Nanobody variants against an actinomycete NIPSNAP domain protein

A lone tryptophan stands out in the site examined here, on a NIPSNAP domain-containing protein from Actinomycetes. It sits on a helix and shares the surface with an aspartate-rich turn and neighbouring β-strands.

Target sequence: MKEAPEILQLRTYTVRDGLLDEWVERWRSDVVPLRRKWGFEIGGAWVDRERNQFVWLISYKGPGTFEERNAQYWASPERKAAGLDPDDYLLHTEDRTVEQHY

Starting nanobody sequence: EVQLVESGGGVVQPGGSLRLSCAASGFTFSEAKMYWYRQAAGIERELIASISAESSTFYVKSVKGRFTISRDNSENTMYLQMNSLRAEDTGLYYCAKPKGPGFPGSGNNPTGDLYWGQGTLVTVSS

Here is the predicted structure of the unmutated complex.
């Protein structure tokens, strides 16, 4: 018996020219630990250097919804204190809810 | 209607200084994140600095330590103090404002949906 549906999001970020490595460094240091603290799982992260893109998978199994927990993450004092505004690094984002088939 | 008007550009020698201004109207300036971009000949516009509504700042490596972004919410004006100017700083300088909200908690839109000013020309010549 499953406790709650797992929501899996594929996130594709187009990064501003010259900031890809800095974004990855900040994402690894500031985003990964805090996302895990809030109960998210990170299924992987990749760089596409030809497109200057960062791609990653994030999921949440509960309790509550992905949307509720995501809002709590963004509202948290720790996320605000990190001083990492994605708008300084990212040109475009695409968040897609996906189903795993393999 | 959102309007952004840059001023303060000019010709300076290497090592010189300029102060750019961006006069803003048509929105609640004190609540908006604001950006400076520049465009050199043959290159696409690039972000160089930003300032949040709370005056938190960001700079790209090429200008960090030399440029200072600031804002005066009582005058609806953003500034860029440019010191130690170099030939590669030559270009059109634009202020920009997001059209909508960004990431939750940020108040900005990173997708390039921006309002732009007309630009002010900075020429650093030896």
């Amino acid at each position: 018996m499953k406790e709650a549906p797992e929501i899996l999001q594929l996130r594709t970020y187009t990064v501003r020219d010259g900031l890809l490595d800095e974004w990855v460094e900040r994402w690894r240091s500031d985003v990964v630990p805090l996302r895990r603290k809030w109960g998210f799982e990170i299924g992987g992260a990749w760089v596409d250097r030809e497109r200057n893109q960062f791609v990653w998978l994030i999921s949440y199994k509960g309790p509550g919804t992905f949307e509720e927990r995501n809002a709590q993450y963004w509202a948290s004092p720790e996320r605000k204190a990190a001083g990492l505004d994605p708008d300084d690094y990212l040109l475009h984002t695409e968040d897609r809810t996906v189903e795993q088939h393999y | 209607e959102v309007q952004l008007v840059e001023s303060g550009g000019g010709v300076v020698q290497p090592g010189g200084s300029l102060r750019l201004s961006c006069a803003a109207s048509g929105f609640t300036f004190s609540e908006a994140k604001m950006y400076w971009y520049r465009q050199a000949a043959g290159i696409e516009r690039e972000l160089i600095a930003s300032i949040s509504a709370e005056s938190s700042t960001f700079y790209v490596k090429s200008v960090k330590g030399r440029f200072t972004i600031s804002r005066d919410n009582s005058e609806n004006t953003m500034y860029l103090q440019m010191n130690s100017l170099r030939a590669e700083d030559t270009g059109l300088y634009y202020c920009a404002k997001p059209k909508g909200p960004g990431f939750p908690g940020s108040g900005n839109n990173p997708t390039g949906d921006l309002y732009w000013g007309q630009g002010t020309l900075v020429t650093v010549s030896s």

All structures, and the direction of every change in binding, are computed predictions that no measurement has confirmed. Residues are numbered sequentially along each chain, not by an antibody scheme.

At the start, the binder's Lys33 in CDR1 pairs with target Asp85 and Asp88. Its framework residues Tyr37 and Leu47 meet target Arg16, and its CDR2 residues Ser50 and Phe58 gather around target Asp88. From CDR3, Phe103 and Pro104 rest against the target's tryptophan, Trp74. Every substitution is made in the binder, on the best design so far, called the current lead.

(1) Phe58Tyr and Gly102Ala alter a ring that lies against target Leu19, Asp88 and Tyr89, and a CDR3 glycine that grazes target Asp87. Predicted binding is weaker than for the starting design, which remains the current lead. The variant cannot be placed reliably on the target, so neither the added hydroxyl nor the added methyl can be singled out.

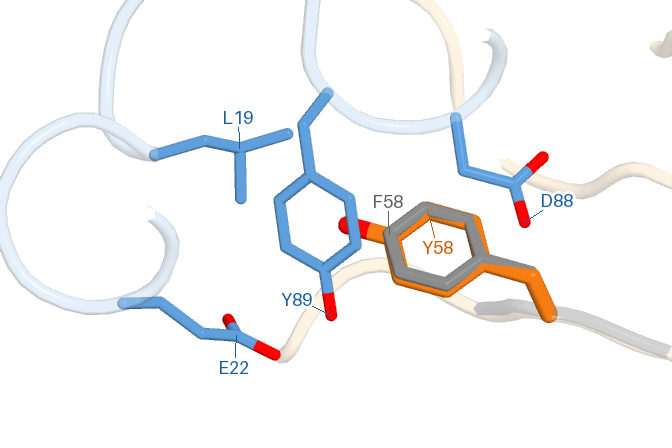
Phe58Tyr is laid onto the earlier pose, with the old side chain gray, the new one orange, and target Leu19, Glu22, Asp88 and Tyr89 blue. Each close-up shows one of several predicted models, with close polar atoms joined by dashes; a bond that most other predictions lack is treated as absent in the text.

(2) Gly112Leu adds a side chain at a CDR3 position with no stable target contact. Predicted affinity rises, and the variant becomes the current lead. The leucine settles against target Asp87, probably covering surface that glycine cannot reach.

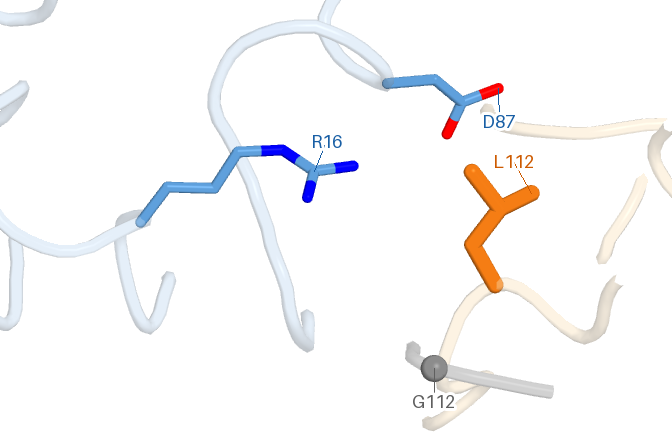
Gly112Leu is shown with target Arg16 and Asp87.

(3) Lys33Asp reverses the charge that forms salt bridges with target Asp85 and Asp88. The substitution is predicted to weaken binding greatly and is dropped. No reliable binding geometry emerges, but a carboxylate here would presumably replace attraction with repulsion.

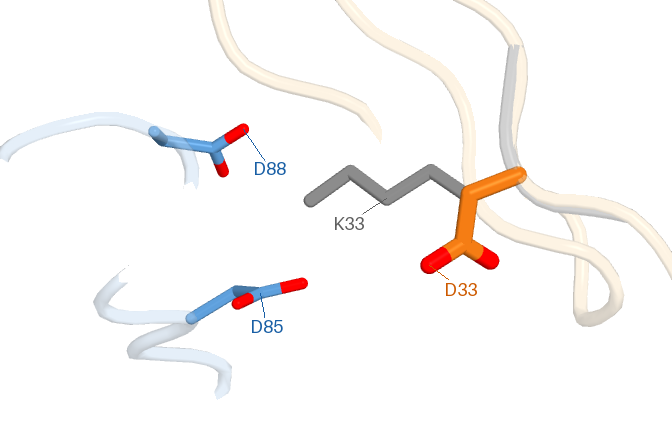
Lys33Asp is laid onto the earlier pose beside target Asp85 and Asp88.

(4) Asn108Lys replaces a CDR3 amide that hydrogen-bonds to the backbone of target Asp95. Predicted affinity falls, so asparagine stays. The lysine finds no lasting partner, and binder Thr111 takes over from Leu112 against target Asp87. The likely cost is a polar contact surrendered with nothing at that position to replace it.

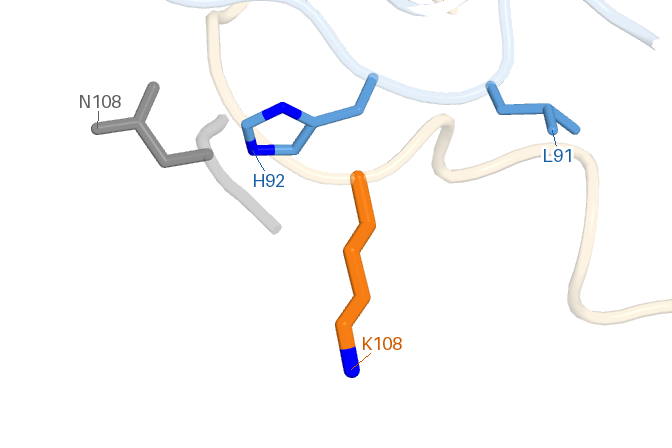
Asn108Lys appears near target Leu91 and His92, with the earlier binder laid onto the new pose.

(5) Tyr35Phe in CDR1 and Gly107Lys in CDR3 change peripheral residues: the tyrosine brushes target Asp87 and Asp88, and the glycine target Thr93. Predicted binding is essentially unchanged, and the current lead stands. Phenylalanine keeps the same glancing contacts, lysine engages nothing consistently, and binder Leu112 leaves target Asp87. The hydroxyl of Tyr35 seems dispensable.

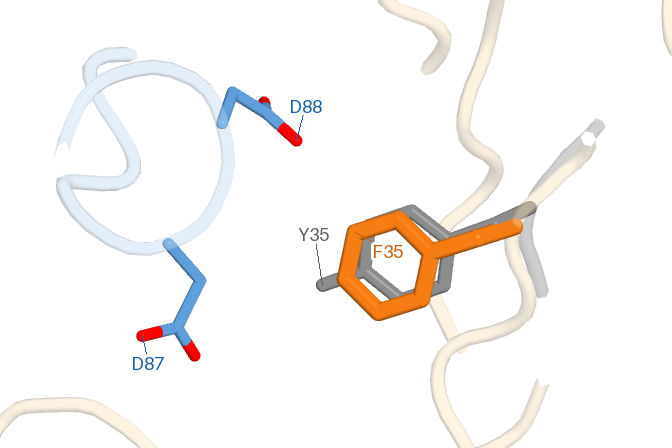
Tyr35Phe is shown with target Asp87 and Asp88.

(6) Phe103Tyr is combined with Gly107Leu. The phenylalanine nestles among target Trp74, Pro86 and Thr93, its backbone hydrogen-bonded to Asp87, while the glycine skims Thr93. The pair is predicted to strengthen binding and is carried forward. Tyr103 keeps those contacts, rests against target Tyr13 and Asp95, and hydrogen-bonds to both and to Arg11. Binder Leu107 has no stable partner, and Leu112 loses its contact with target Asp87. A hydroxyl reaching polar groups beyond the ring is a plausible explanation, although this variant does not separate the substitutions.

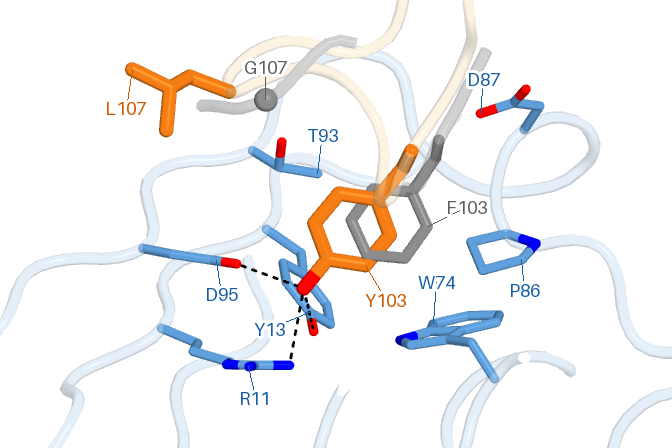
Phe103Tyr and Gly107Leu are shown with target Arg11, Tyr13, Trp74, Pro86, Asp87, Thr93 and Asp95.

(7) Tyr103Ala and Pro104Val remove the tyrosine ring, with its hydrogen-bond network, and the adjacent proline, both of which lean on target Trp74. Predicted affinity falls sharply, and neither is kept. The complex cannot be modelled with confidence; loss of the surface that covers the tryptophan is a reasonable guess at the cause.

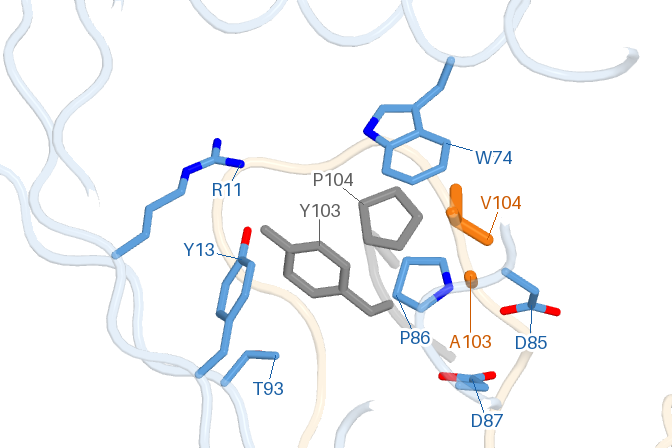
Tyr103Ala and Pro104Val appear among target residues including Arg11, Tyr13, Trp74 and Pro86.

(8) Tyr103Arg puts a flexible cation in place of the ring held by target Trp74, Pro86 and Thr93. Predicted binding is much weaker, so tyrosine stays. Arginine makes no lasting contact, and the binder shifts, its Tyr37 losing the hydrogen bond to target Arg16 as its Phe58 meets target Leu19. Arginine probably fits the ring's space poorly, and target Arg11 may repel it.

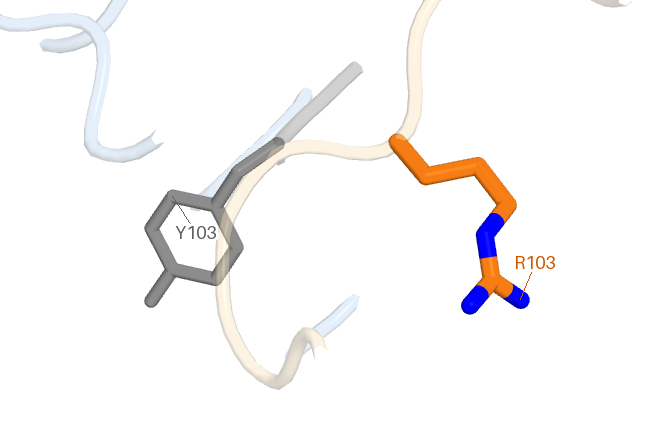
Tyr103Arg is shown with the earlier binder laid onto the new pose and no target residue drawn.

(9) Tyr103Arg and Leu107Phe replace the same ring beside target Trp74 and a leucine without a stable partner. Together they are predicted to diminish binding severely and are discarded. Neither new side chain holds on to the target, and the binder again shifts. An aromatic ring at 107 apparently cannot make up for the one lost at 103.

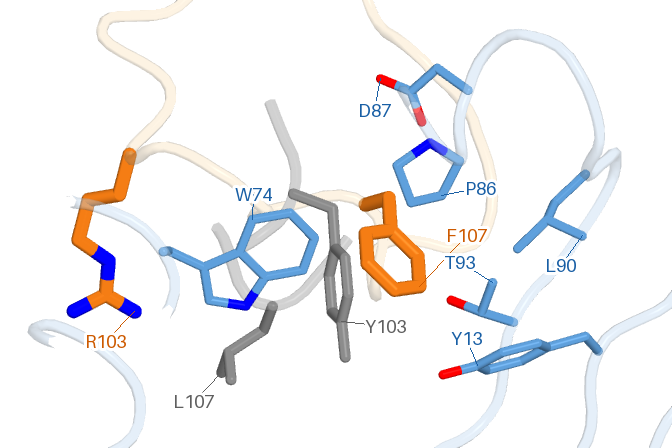
Tyr103Arg and Leu107Phe appear near target Tyr13, Trp74, Pro86 and Leu90, with the earlier binder laid onto the new pose.

(10) Tyr103Phe removes the hydroxyl from a residue hydrogen-bonded to target Arg11, Tyr13 and Asp95, while Asn109Ser shortens one that grazes target His92 and Thr93. Predicted affinity falls, leaving the current lead in place. The phenyl ring remains well seated but lacks those bonds, and Ser109 pairs its backbone with that of target Thr93. Binder Phe58 and Leu112 gain contacts, while Tyr37 loses its bond to target Arg16. Read alongside variant 6, this suggests that the hydroxyl matters.

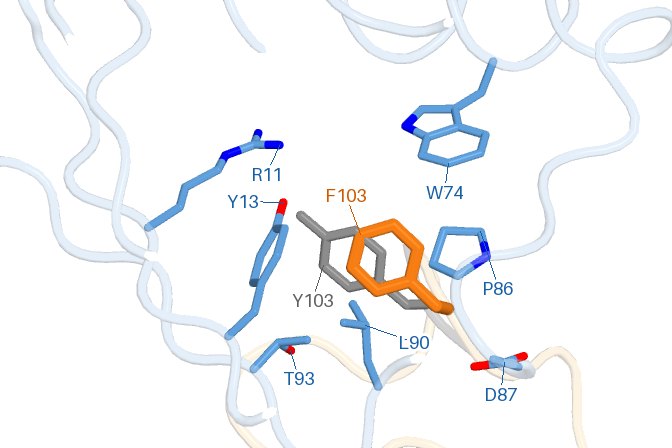
Tyr103Phe is shown with target Arg11, Tyr13, Trp74, Pro86, Asp87, Leu90 and Thr93.

(11) Lys33Ser and Asn108His replace the partner of target Asp85 and Asp88 and an asparagine that now only brushes target Thr93. Predicted binding is far weaker, and the pair is set aside. There is no dependable model of the complex. The missing positive charge would fit with variant 3, though the histidine may contribute.

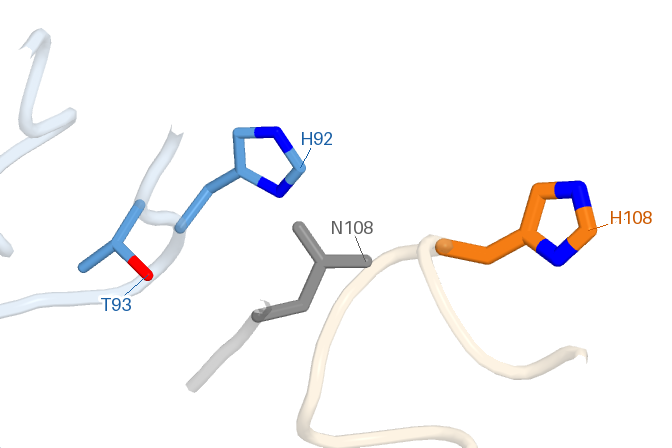
Asn108His is laid onto the earlier pose beside target His92 and Thr93.

(12) Pro110Tyr replaces a CDR3 proline that has no stable target contact in the current lead. The substitution is predicted to boost binding and is adopted. Tyrosine lies against target Asp87 and hydrogen-bonds to it, while its backbone bonds to target His92 and Thr93. The binder's backbone also gains bonds from Gly105 to target Asn70 and Trp74, and from Asn108 to target Asp95, although Tyr103 gives up contacts with target Arg11, Tyr13 and Asp95. Removing proline frees a backbone NH and relaxes the loop, which may let it align with the target strand.

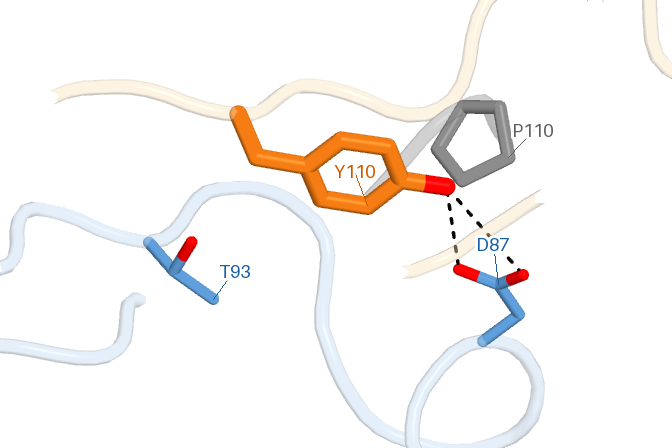
Pro110Tyr appears with target Asp87 and Thr93, with the earlier binder laid onto the new pose.

(13) Phe58Gly deletes the CDR2 ring resting on target Asp88 and Tyr89. Predicted affinity falls steeply, and phenylalanine is retained. Glycine makes no lasting contact, probably leaving bare a patch that the ring had buried.

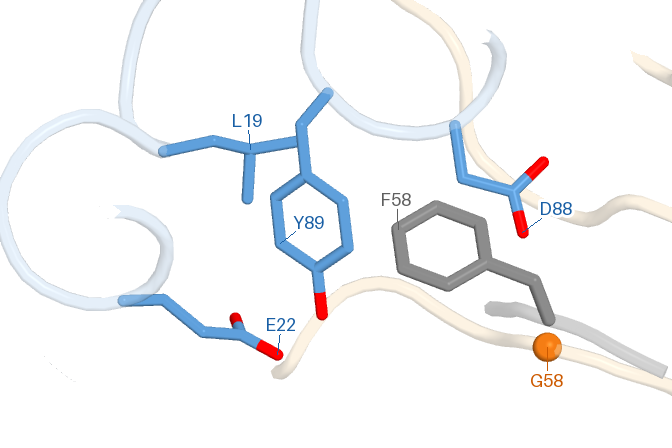
Phe58Gly is shown with target Leu19, Glu22, Asp88 and Tyr89.

(14) Asn109Ser, now alone, shortens a side chain lying against target His92. Predicted affinity holds about level, and the current lead is kept. Serine only skims target His92, Thr93 and Glu94. This tolerance points to Tyr103Phe as the likelier cost in variant 10, though the loop has since changed.

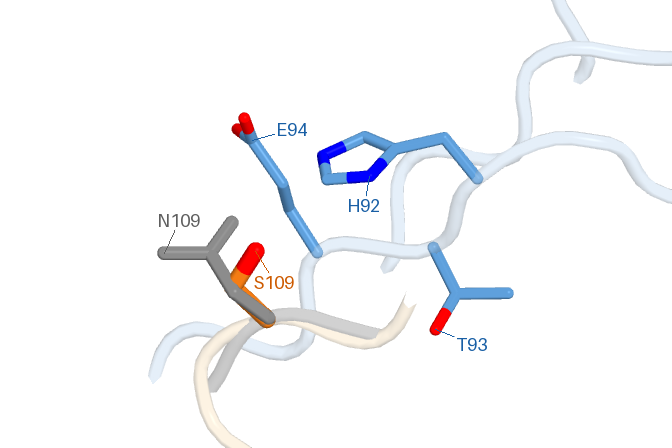
Asn109Ser is shown with target His92, Thr93 and Glu94.

(15) Tyr103Thr and Leu107Phe exchange the ring against target Trp74, Pro86 and Thr93 and a leucine that just reaches target Asp95. The variant is predicted to weaken binding and is not kept. Threonine retains only target Trp74, and phenylalanine makes glancing contacts. Binder Leu112 gains a backbone bond to target Leu91, but it and Tyr110 no longer rest on target Asp87, and binder Asn108 loses its backbone bond. Threonine is probably too small to fill the ring's place.

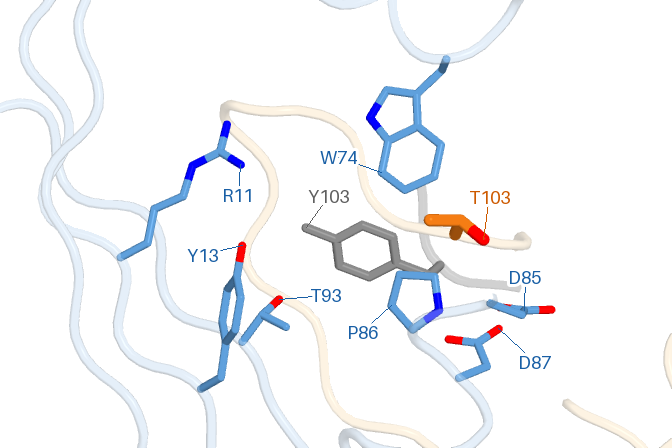
Tyr103Thr appears among target residues including Trp74, Pro86, Asp87 and Thr93.

(16) Asn108Asp and Thr111Arg change an asparagine whose backbone pairs with that of target Asp95 and a threonine hydrogen-bonded to target His92. Predicted binding is stronger, and both enter the current lead. Asp108 forms a salt bridge with target Arg96, Arg111 lies against target His92, and binder Tyr103 regains its bond to target Arg11. Charge pairing and broader coverage of the histidine may both help.

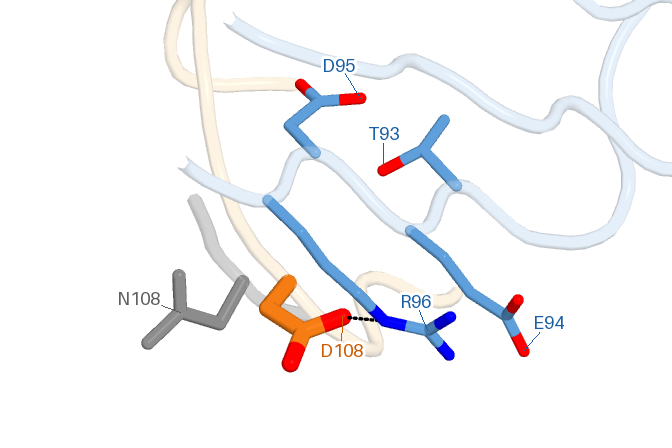
Asn108Asp is shown with target Thr93, Glu94, Asp95 and Arg96.

(17) Arg111Gln puts a shorter, neutral side chain where arginine meets target His92. Predicted affinity falls, so arginine stays. Glutamine only brushes target Leu91 and His92, suggesting that arginine's reach or its flat, charged guanidinium group contributes in its own right.

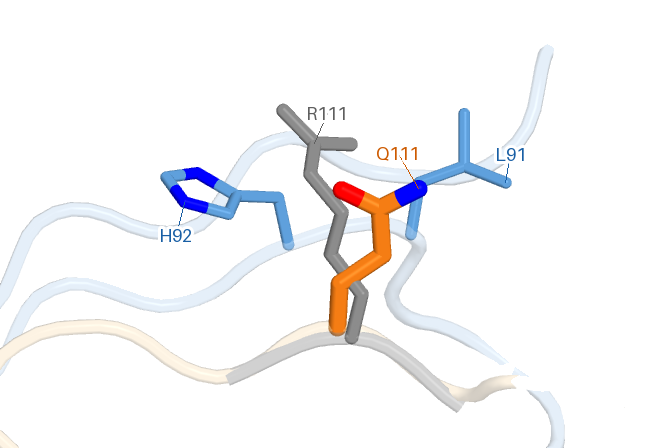
Arg111Gln is shown with target Leu91 and His92.

(18) Tyr103Gly removes the side chain that sits among target Trp74, Pro86 and Thr93 and hydrogen-bonds to Arg11 and Asp95. It is predicted to diminish binding greatly and is rejected. Glycine keeps only the backbone bond to target Asp87. Binder Pro104 gains contact with target Pro86, but Gly105 loses bonds to target Arg11 and Asn70, and Ser106 to target Gln9. The ring seems both to fill the site and to brace the loop.

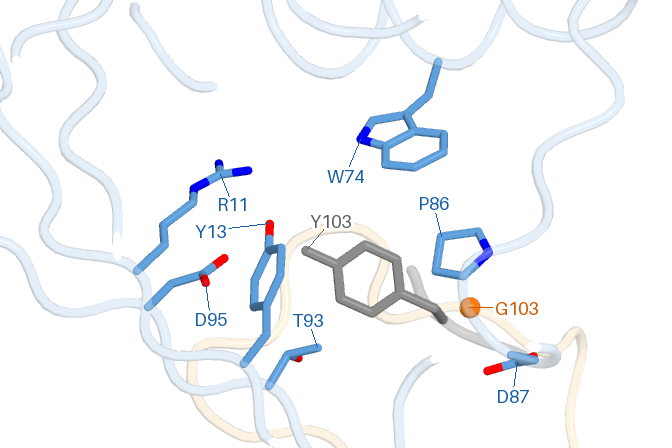
Tyr103Gly is shown with target Arg11, Tyr13, Trp74, Pro86, Asp87, Thr93 and Asp95.

(19) Leu107Trp and Arg111Lys replace a leucine whose backbone bonds to target Thr93 and Asp95, and the arginine against target His92. Predicted binding is weaker, and the current lead is unchanged. Tryptophan keeps the bonding to Asp95 but not to Thr93, and lysine still meets His92. These small differences do not clearly explain the result.

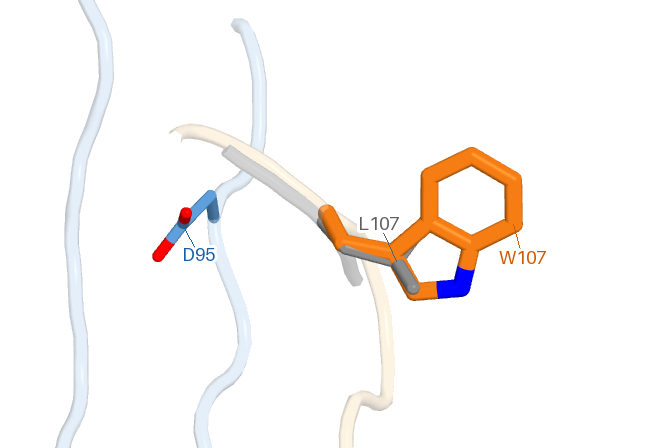
Leu107Trp is shown with target Asp95.

The best design overall is variant 16, which carries Phe103Tyr, Gly107Leu, Asn108Asp, Pro110Tyr, Thr111Arg and Gly112Leu. Its interface is modelled with confidence, and its predicted binding is far stronger than that of the start.

Final nanobody sequence: EVQLVESGGGVVQPGGSLRLSCAASGFTFSEAKMYWYRQAAGIERELIASISAESSTFYVKSVKGRFTISRDNSENTMYLQMNSLRAEDTGLYYCAKPKGPGYPGSLDNYRLDLYWGQGTLVTVSS

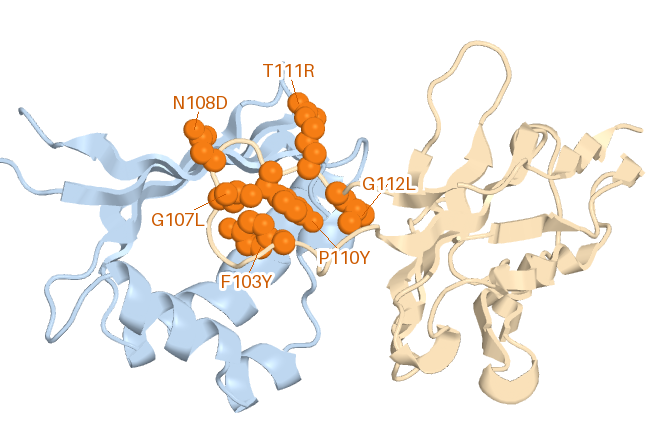
The whole final complex shows the target in pale blue and the binder in pale orange, with side chains that differ from the start as orange spheres.

The predictions favor a binder anchored by Lys33, Phe58 and Tyr103. Position 33 supplies a positive charge for target Asp85 and Asp88, and position 58 a phenyl ring for target Asp88 and Tyr89. Position 103 needs an aromatic ring against target Trp74 and Pro86, preferably with a hydroxyl for Arg11 and Asp95.

Further along CDR3, they favor a backbone free to hydrogen-bond with the target strand at Thr93 and Asp95. Tyrosine at 110 and leucine at 112 cover target Asp87, arginine at 111 covers target His92, and aspartate at 108, tested only together with that arginine, pairs with target Arg96. Binder positions 35 and 109 appear to tolerate conservative changes. The substitutions to avoid are those that remove or reverse the charge at 33, strip the ring from 58, put a small or cationic residue at 103, or place lysine at 108 or glutamine at 111.